Designing a Helical Minibinder Against a DUF4158 Domain

The site considered here, on a DUF4158 domain-containing protein from Chloroflexota, mixes leucine, valine and tyrosine side chains with histidine, lysine and acidic residues. A binder must therefore cover a nonpolar surface while accommodating the polar groups around it, which are costly to strip of water unless they find new partners. All structures and changes in binding described here come from computational prediction, not from laboratory measurement.

Target sequence: MSESAFSHEELLRDAKFKPEDIAEIHQRRRDNNRLGFAYQLAFVRLTNRLPAQQPLEILDELLTYVAVQLDIPGPAIAEYQQRRQTIVEHGGAVVDYLGLRSFGEGEIQADIYGRFREVP

Starting binder, 72 residues: MTYEEKFEKFKEEFKKNEKEIVEMYKKLKKKKGGERMFVEYVAKYFGLDEDDDDAFLLVVLYLIEMKKEKGL

Folding the sequences together gives this model.
């Protein structure tokens, strides 16, 4: 399939990292972990859901944009795919970072699964 | 010049210079960080400020499209 999954405007709005995002991504020390976390962050912002975790759902265009922003080779994602527990943990960390684990433990699945809500 | 005007100029210049740009990508993709280097190269080639988010994304979208079209 040659059609793009996301528009220019969507990518700029939701997948371009701000300095605070970069700081959060850099809490991981290794390139594969940085790339994987950042990819999940961008994915969640764009789609209002987590990517499938096992194997990690890959959108090649998004991965390329994320990888170039971070100056990390996209193929490092293959190493990340081998780290099943890390992928799951990073999904949770993305949700926490975005403020989507807001207030009741039971609320998180509905917000992640459906669409994100503004969190005060 | 608006970014929409810059984007149309970018598309026109891409066609005029396609062979040189594709050959640079083939060289750079072999290197660690080569896609970022390619984005920087293209931005410089077209006189775009890579620190401008719109310009940066335009070049990345160009990279993505070029890879699809050329089977890279």
């Amino acid at each position: 399939m040659s059609e793009s999954a996301f528009s220019h405007e969507e990518l700029l709005r939701d997948a371009k990292f701000k300095p605070e995002d970069i700081a959060e991504i850099h809490q991981r020390r290794r390139d594969n972990n940085r790339l994987g976390f950042a990819y999940q962050l961008a994915f969640v912002r764009l789609t209002n859901r987590l990517p499938a975790q096992q194997p990690l759902e890959i959108l090649d265009e998004l991965l390329t944009y994320v990888a170039v922003q971070l100056d990390i080779p996209g193929p490092a994602i293959a190493e990340y795919q081998q780290r099943r527990q890390t992928i799951v943990e990073h999904g949770g960390a993305v949700v926490d970072y975005l403020g989507l684990r807001s207030f009741g433990e039971g609320e998180i699945q509905a917000d992640i699964y459906g669409r994100f809500r503004e969190v005060p | 010049m608006t970014y929409e005007e810059k984007f149309e100029k970018f598309k026109e210049e891409f066609k005029k210079n396609e062979k040189e740009i594709v050959e640079m990508y083939k060289k750079l993709k072999k290197k660690k960080g080569g896609e970022r280097m390619f984005v920087e190269y293209v931005a410089k080639y077209f006189g775009l400020d890579e620190d401008d988010d719109d310009a940066f994304l335009l070049v990345v979208l160009y990279l993505i499209e070029m890879k699809k079209e050329k089977g890279l």

The starting binder meets the target mainly through its third helix. Its Phe56, Leu57, Val60 and Leu61 cover a surface formed by target His8, Leu11, Leu12, Tyr65 and Val68, while Arg36 reaches in from the second helix. Each candidate is made from, and compared with, the best design so far, called the reference.

(1) Four substitutions in the binder's third helix, Asp53 to Glu, Asp54 to Glu, Leu57 to Gln and Ile64 to Arg, are together predicted to weaken binding greatly. In the reference, Asp53 forms a salt bridge with target Lys16, Leu57 nestles among target His8, Leu11, Leu12 and Tyr65, and Ile64 rests against target Glu61 and Thr64. The candidate has no reliably modelled placement. Polar groups at two nonpolar contacts are a plausible cause, although no single substitution can be blamed.

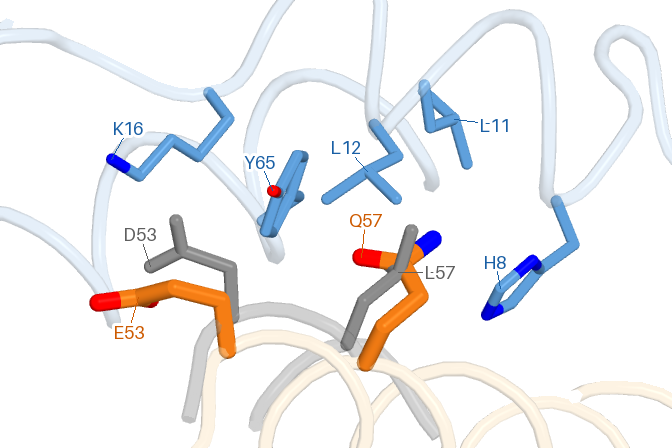
Binder Leu57 to Gln and Asp53 to Glu, laid onto the earlier pose near target His8, Leu12, Lys16 and Tyr65, with old side chains gray, new ones orange and target residues blue. Here and below, any dashes link polar atoms that lie close in one sampled model; a bond that most other predictions lack is treated as absent in the text.

(2) A candidate combining Arg36 to Met, Asp53 to Glu, Phe56 to Val and Leu57 to Ile scores below the reference. Its position on the target is uncertain. Methionine cannot reproduce the hydrogen bonds from Arg36 to the backbone of target Val68 and Gln69, and valine offers target Tyr65 and Val68 less surface than the Phe56 ring. Either loss could contribute, as could the branching of isoleucine.

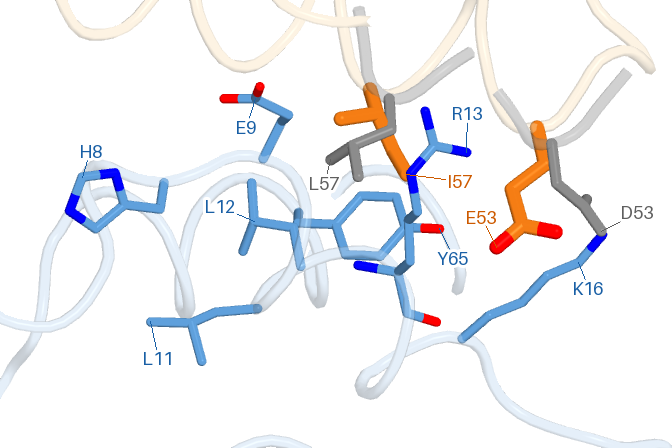
Binder Leu57 to Ile and Asp53 to Glu, with target His8, Leu11, Leu12, Lys16 and Tyr65.

(3) Tyr3 to Leu, in the binder's first helix, is predicted to be neutral. The tyrosine has no consistent contact with the target, whereas the leucine leans against target His8. This added contact brings no evident benefit, and the starting design remains the reference.

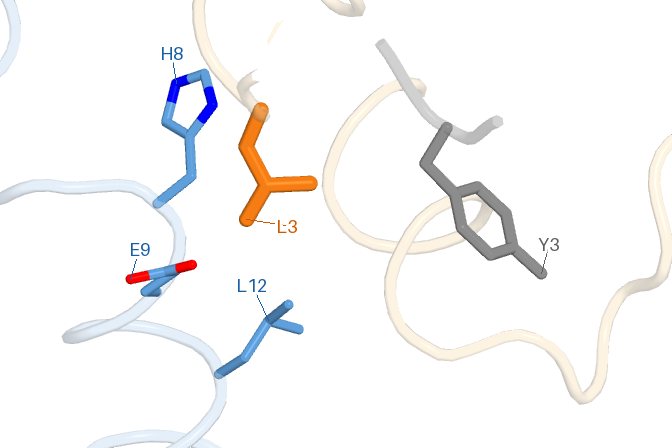
Binder Tyr3 to Leu near target His8, Glu9 and Leu12, with the old binder laid onto the new pose.

(4) With Glu35 to Lys in the second helix and Phe56 to Tyr in the third, the binder is predicted to bind worse. Glu35 only grazes target Thr64 and Val68, while Phe56 lies firmly against Tyr65 and Val68. No dependable complex emerges, so the charge reversal and the added hydroxyl cannot be assessed separately.

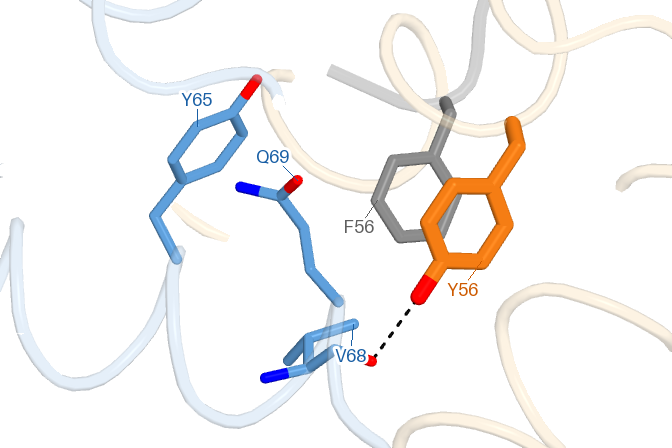
Binder Phe56 to Tyr, with target Tyr65, Val68 and Gln69.

(5) Arg36 to Gly, Leu57 to Met, Ile64 to Pro and Lys68 to Glu are jointly predicted to be strongly deleterious. The model cannot settle on a bound arrangement, and several explanations are available. Glycine removes the arginine's hydrogen bonds, proline tends to disrupt a helix, and glutamate turns the salt bridge between binder Lys68 and target Glu61 into a potential repulsion.

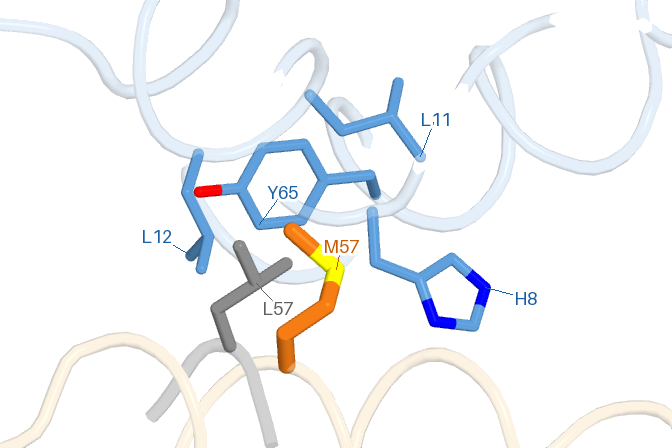
Binder Leu57 to Met, with target His8, Leu11, Leu12 and Tyr65.

(6) Ile64 to Val, in the third helix, is predicted to strengthen binding, and this candidate becomes the reference. Valine keeps the contacts with target Glu61 and Thr64 despite having one carbon fewer. Binder Val60 now also reaches target Thr64, and binder Leu61 reaches target Glu61, which suggests that the smaller side chain lets the helix seat more closely.

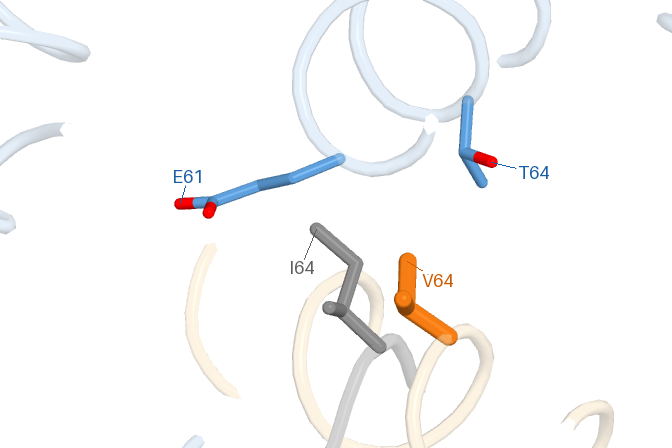
Binder Ile64 to Val, with target Glu61 and Thr64.

(7) Lys29 to Met together with Asp54 to Glu leaves predicted binding essentially unchanged. Position 29, in the first helix, makes no lasting target contact with either side chain. Asp54 donates or accepts a hydrogen bond at target His8 in the reference, and the longer glutamate instead lies against target Leu12. The exchange may be roughly even, and neither substitution is kept.

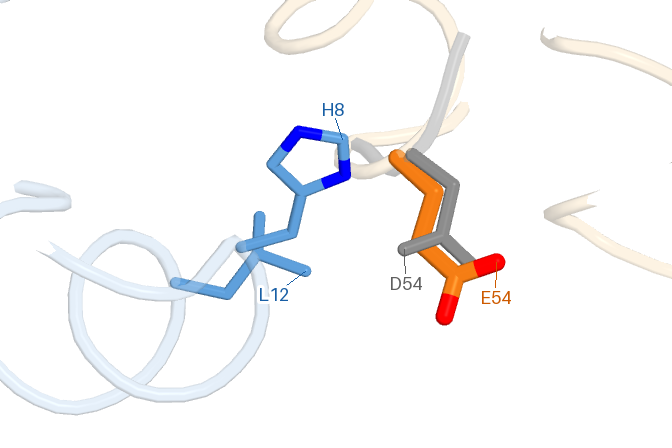
Binder Asp54 to Glu, with target His8 and Leu12.

(8) Phe7 to Lys, in the first helix, scores level with the reference and is not adopted. Neither side chain engages the target consistently in these models, which may explain why so large a chemical change has so little effect.

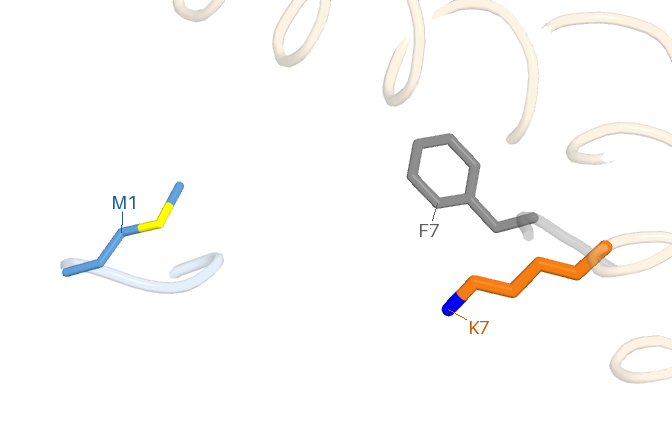
Binder Phe7 to Lys, with target Met1.

(9) Pairing Arg36 to Glu with Asp54 to Ser is predicted to weaken binding severely. In the reference, Arg36 hydrogen-bonds to the backbone of target Val68 and lies beside Asp71, while Asp54 hydrogen-bonds to target His8. The candidate cannot be placed with confidence. Glutamate cannot donate to a backbone carbonyl and would bring negative charge near Asp71, making it the likelier culprit, though the serine may contribute.

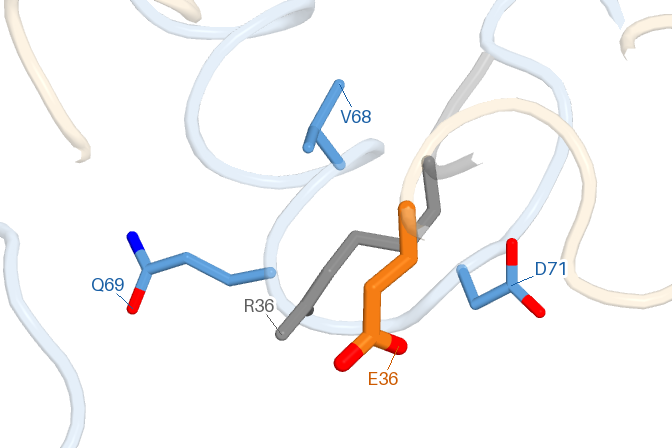
Binder Arg36 to Glu, with target Val68, Gln69 and Asp71.

(10) The candidate carrying Tyr3 to Leu, Met24 to Lys, Asp54 to Glu and Ala55 to Ile is predicted to bind better, and all four are carried forward. Tyr3 touches only target His8 in the reference, whereas Leu3 spans His8, Glu9 and Leu12. Binder Glu4 now lies against His8 and hydrogen-bonds to its backbone, although it also approaches the like-charged target Glu9. Glu54 gives up the aspartate's hydrogen bond and just brushes target Leu12, and positions 24 and 55 remain out of steady contact. Closer engagement of the first helix may explain the gain, but Leu3 was neutral alone in an earlier background, so the credit belongs to the combination.

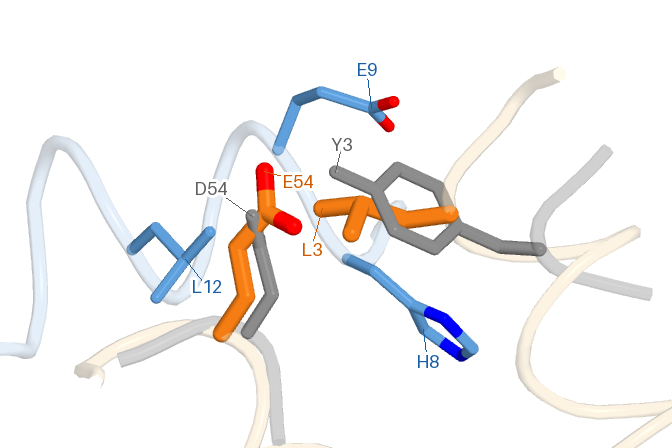
Binder Tyr3 to Leu and Asp54 to Glu, with target His8, Glu9 and Leu12.

(11) Arg36 to Met, made alone, scores below the reference. The arginine hydrogen-bonds to the backbone of target Val68 and Gln69 and lies along Val68 and Asp71. Methionine loses those bonds and retains only a faint touch. Binder Glu4 also ceases to crowd target Glu9, but this does not compensate. Side-chain length is apparently insufficient at position 36 without the guanidinium group.

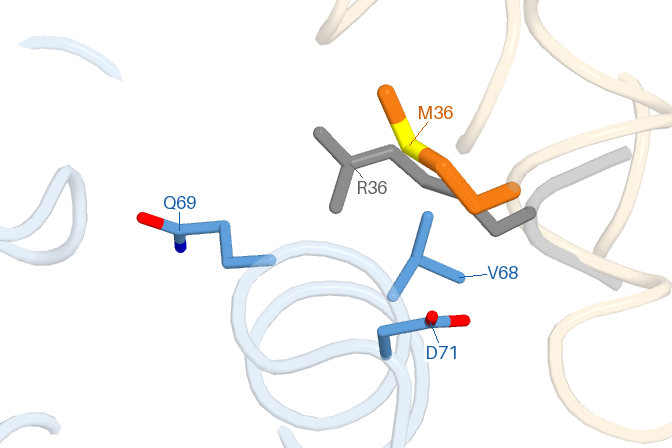
Binder Arg36 to Met, with target Val68, Gln69 and Asp71.

(12) Arg36 to His and Leu57 to Ala together are predicted to be highly deleterious. No trustworthy binding mode is found. Histidine is probably too short to reach the target backbone as arginine does, and alanine would leave largely empty the space among target His8, Leu11, Leu12 and Tyr65. Their separate costs are unknown.

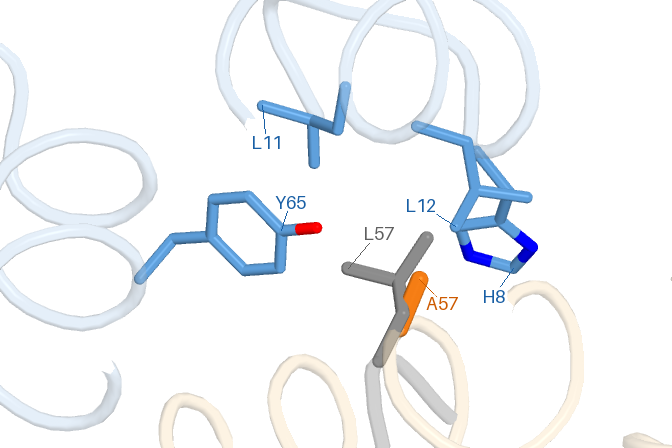
Binder Leu57 to Ala, with target His8, Leu11, Leu12 and Tyr65.

(13) Val60 to Ile, in the middle of the third helix, is predicted to weaken binding. Both side chains contact target Thr64, Tyr65 and Val68, so the contacts themselves do not explain the result. One possibility is that valine already fills the space and an extra carbon crowds it.

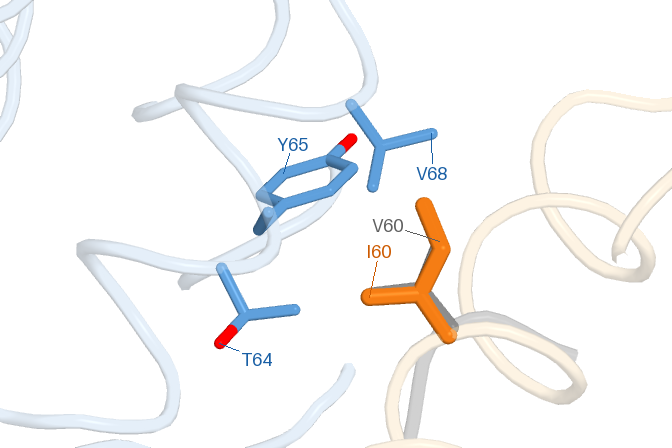
Binder Val60 to Ile, with target Thr64, Tyr65 and Val68.

(14) Combining Leu3 to Gln with Val39 to Ile gives a binder predicted to bind worse. Gln3 keeps target His8 but lets go of Glu9 and Leu12, and binder Glu4 loses its hold on His8, hydrogen bond included. Position 39, in the second helix, skims target Val68 before and after. The visible losses thus point to the first helix, although the glutamine is not tested alone.

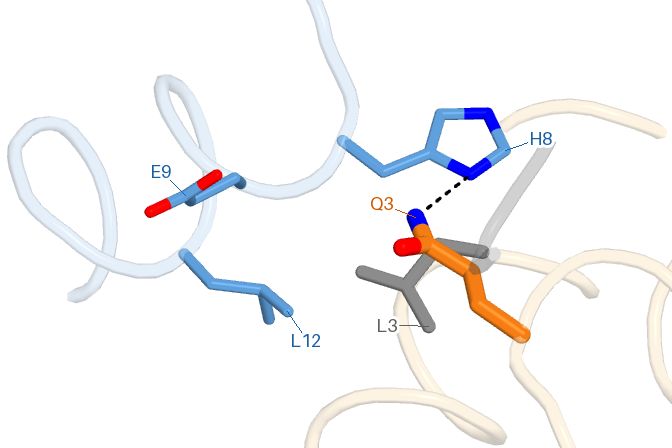
Binder Leu3 to Gln, with target His8, Glu9 and Leu12.

(15) Leu57 to Trp scores far below the reference. Leucine fits between target His8, Leu11, Leu12 and Tyr65, whereas the tryptophan candidate has no well-defined position on the target. The indole is probably too bulky for this recess, so nonpolar character alone does not appear to suffice.

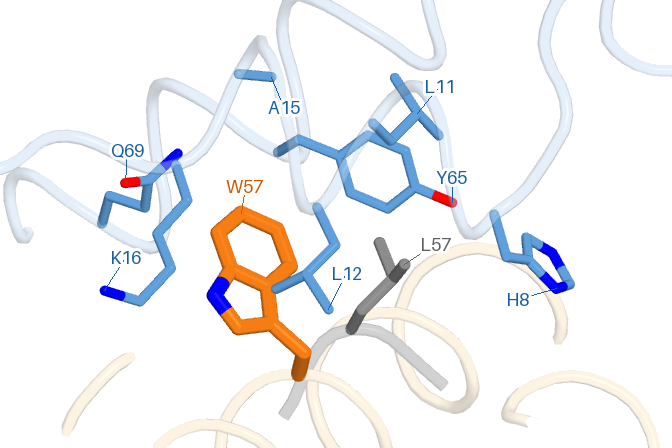
Binder Leu57 to Trp, with target residues including His8, Leu11, Leu12 and Tyr65.

(16) Phe56 to Tyr, now by itself, is predicted to weaken binding sharply. Phenylalanine contacts target Tyr65, Val68 and Gln69, and tyrosine loses Gln69. The hydrogen bonds from binder Arg36 to the Val68 backbone and from binder Glu4 to the His8 backbone also disappear. The hydroxyl seems to find no suitable room or partner, shifting the binder enough to disturb distant contacts.

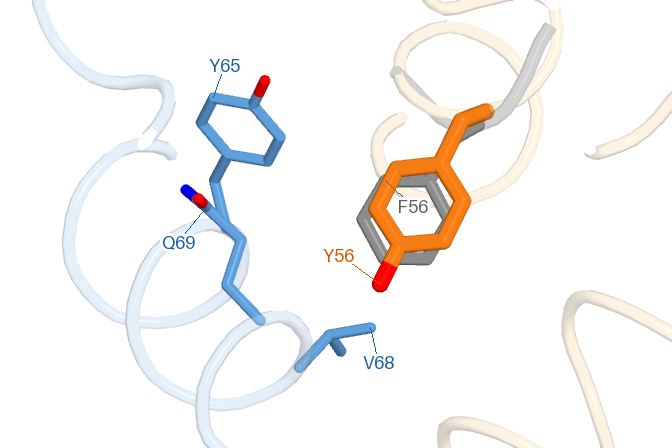
Binder Phe56 to Tyr, with target Tyr65, Val68 and Gln69.

(17) Phe56 to Tyr accompanied by Leu63 to Tyr is predicted to bind far worse than the reference. Leu63, in the third helix, has only glancing contact with target Thr64 and Val68, and its replacement settles against Thr64. However, Tyr56 retains only Val68, and binder Arg36 no longer rests against that residue. The new contact evidently fails to offset the cost of tyrosine at position 56.

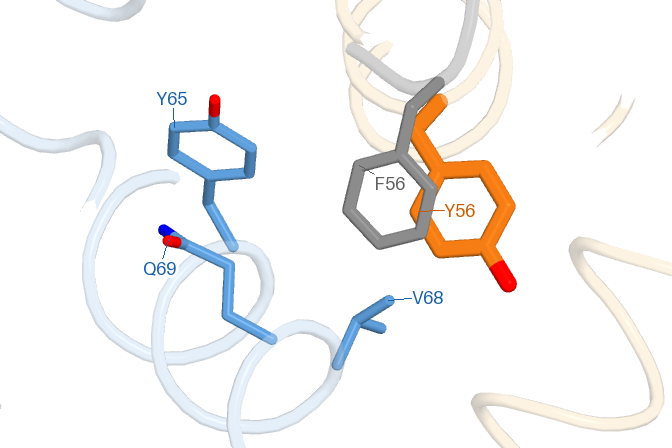
Binder Phe56 to Tyr in the double substitution, with target Tyr65, Val68 and Gln69.

(18) Ile21 to Leu in the first helix and Asp51 to Glu in a loop are together predicted to be beneficial, and both enter the reference. Neither position touches the target consistently, before or after. The contacts offer no explanation, and an effect through the binder's own fold is only conjecture.

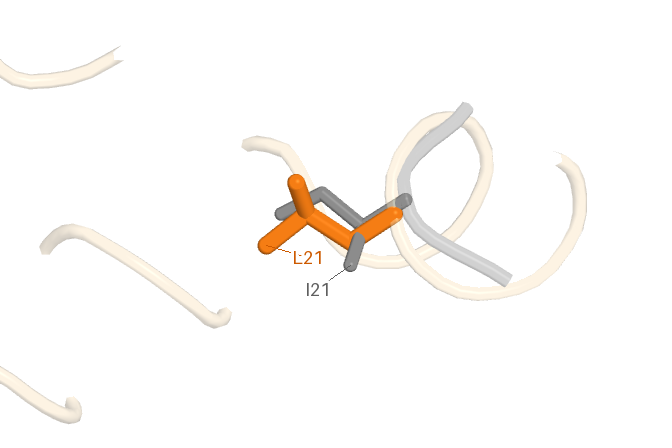
Binder Ile21 to Leu, with no target residue close enough to be drawn.

(19) Glu12 to Lys with Gly33 to His scores above the reference and replaces it. Position 12, in the first helix, stays clear of steady contact. Gly33, in the loop before the second helix, lies at the fringe of target Asp71 and Pro73, whereas histidine rests against Asp71 and hydrogen-bonds to it. A donor suits this carboxylate and plausibly accounts for the gain, though a contribution from the lysine cannot be excluded.

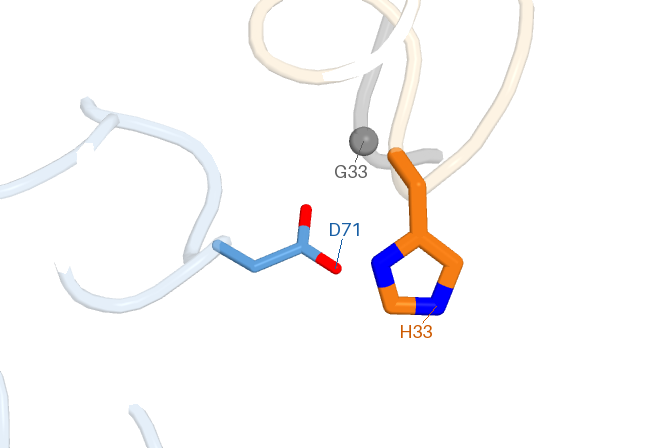
Binder Gly33 to His, with target Asp71.

This last candidate is the best overall. It has a confidently modelled interface and is predicted to bind far better than the starting design, having accumulated the substitutions of candidates 6, 10, 18 and 19.

Final binder: MTLEEKFEKFKKEFKKNEKELVEKYKKLKKKKHGERMFVEYVAKYFGLDEEDDEIFLLVVLYLVEMKKEKGL

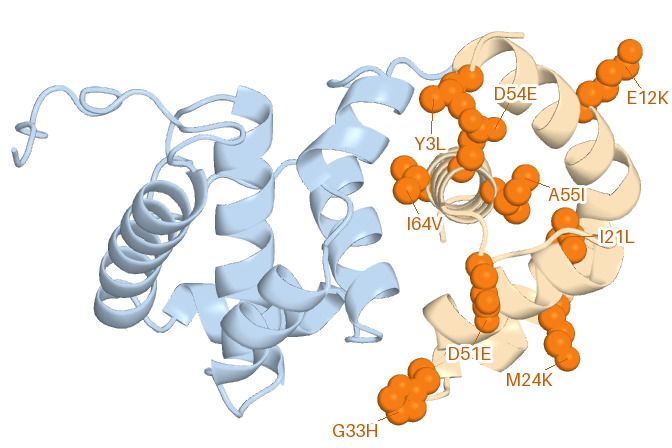
The final complex, with the target pale blue, the binder pale orange and side chains that differ from the start as orange spheres.

For this target, the predictions favor closely fitted nonpolar side chains on the binder's third helix. Leu57 suits the recess among target His8, Leu11, Leu12 and Tyr65, and Phe56 suits the surface of Tyr65, Val68 and Gln69. Valine is preferred to isoleucine at binder positions 60 and 64, beside target Thr64, with Leu61 bridging target His8 and Glu61.

Around this core, the predictions favor hydrogen-bond donors near target Asp71: Arg36 for the backbone of Val68 and Gln69 and, less certainly, His33 for the carboxylate itself. Binder Leu3 and Glu4 engage target His8, and Asp53 keeps its salt bridge with target Lys16, although the value of these contacts is not established individually. The clearest things to avoid are a hydroxyl on the ring at position 56, a bulky aromatic at 57, extra bulk at 60 and the loss of arginine at 36.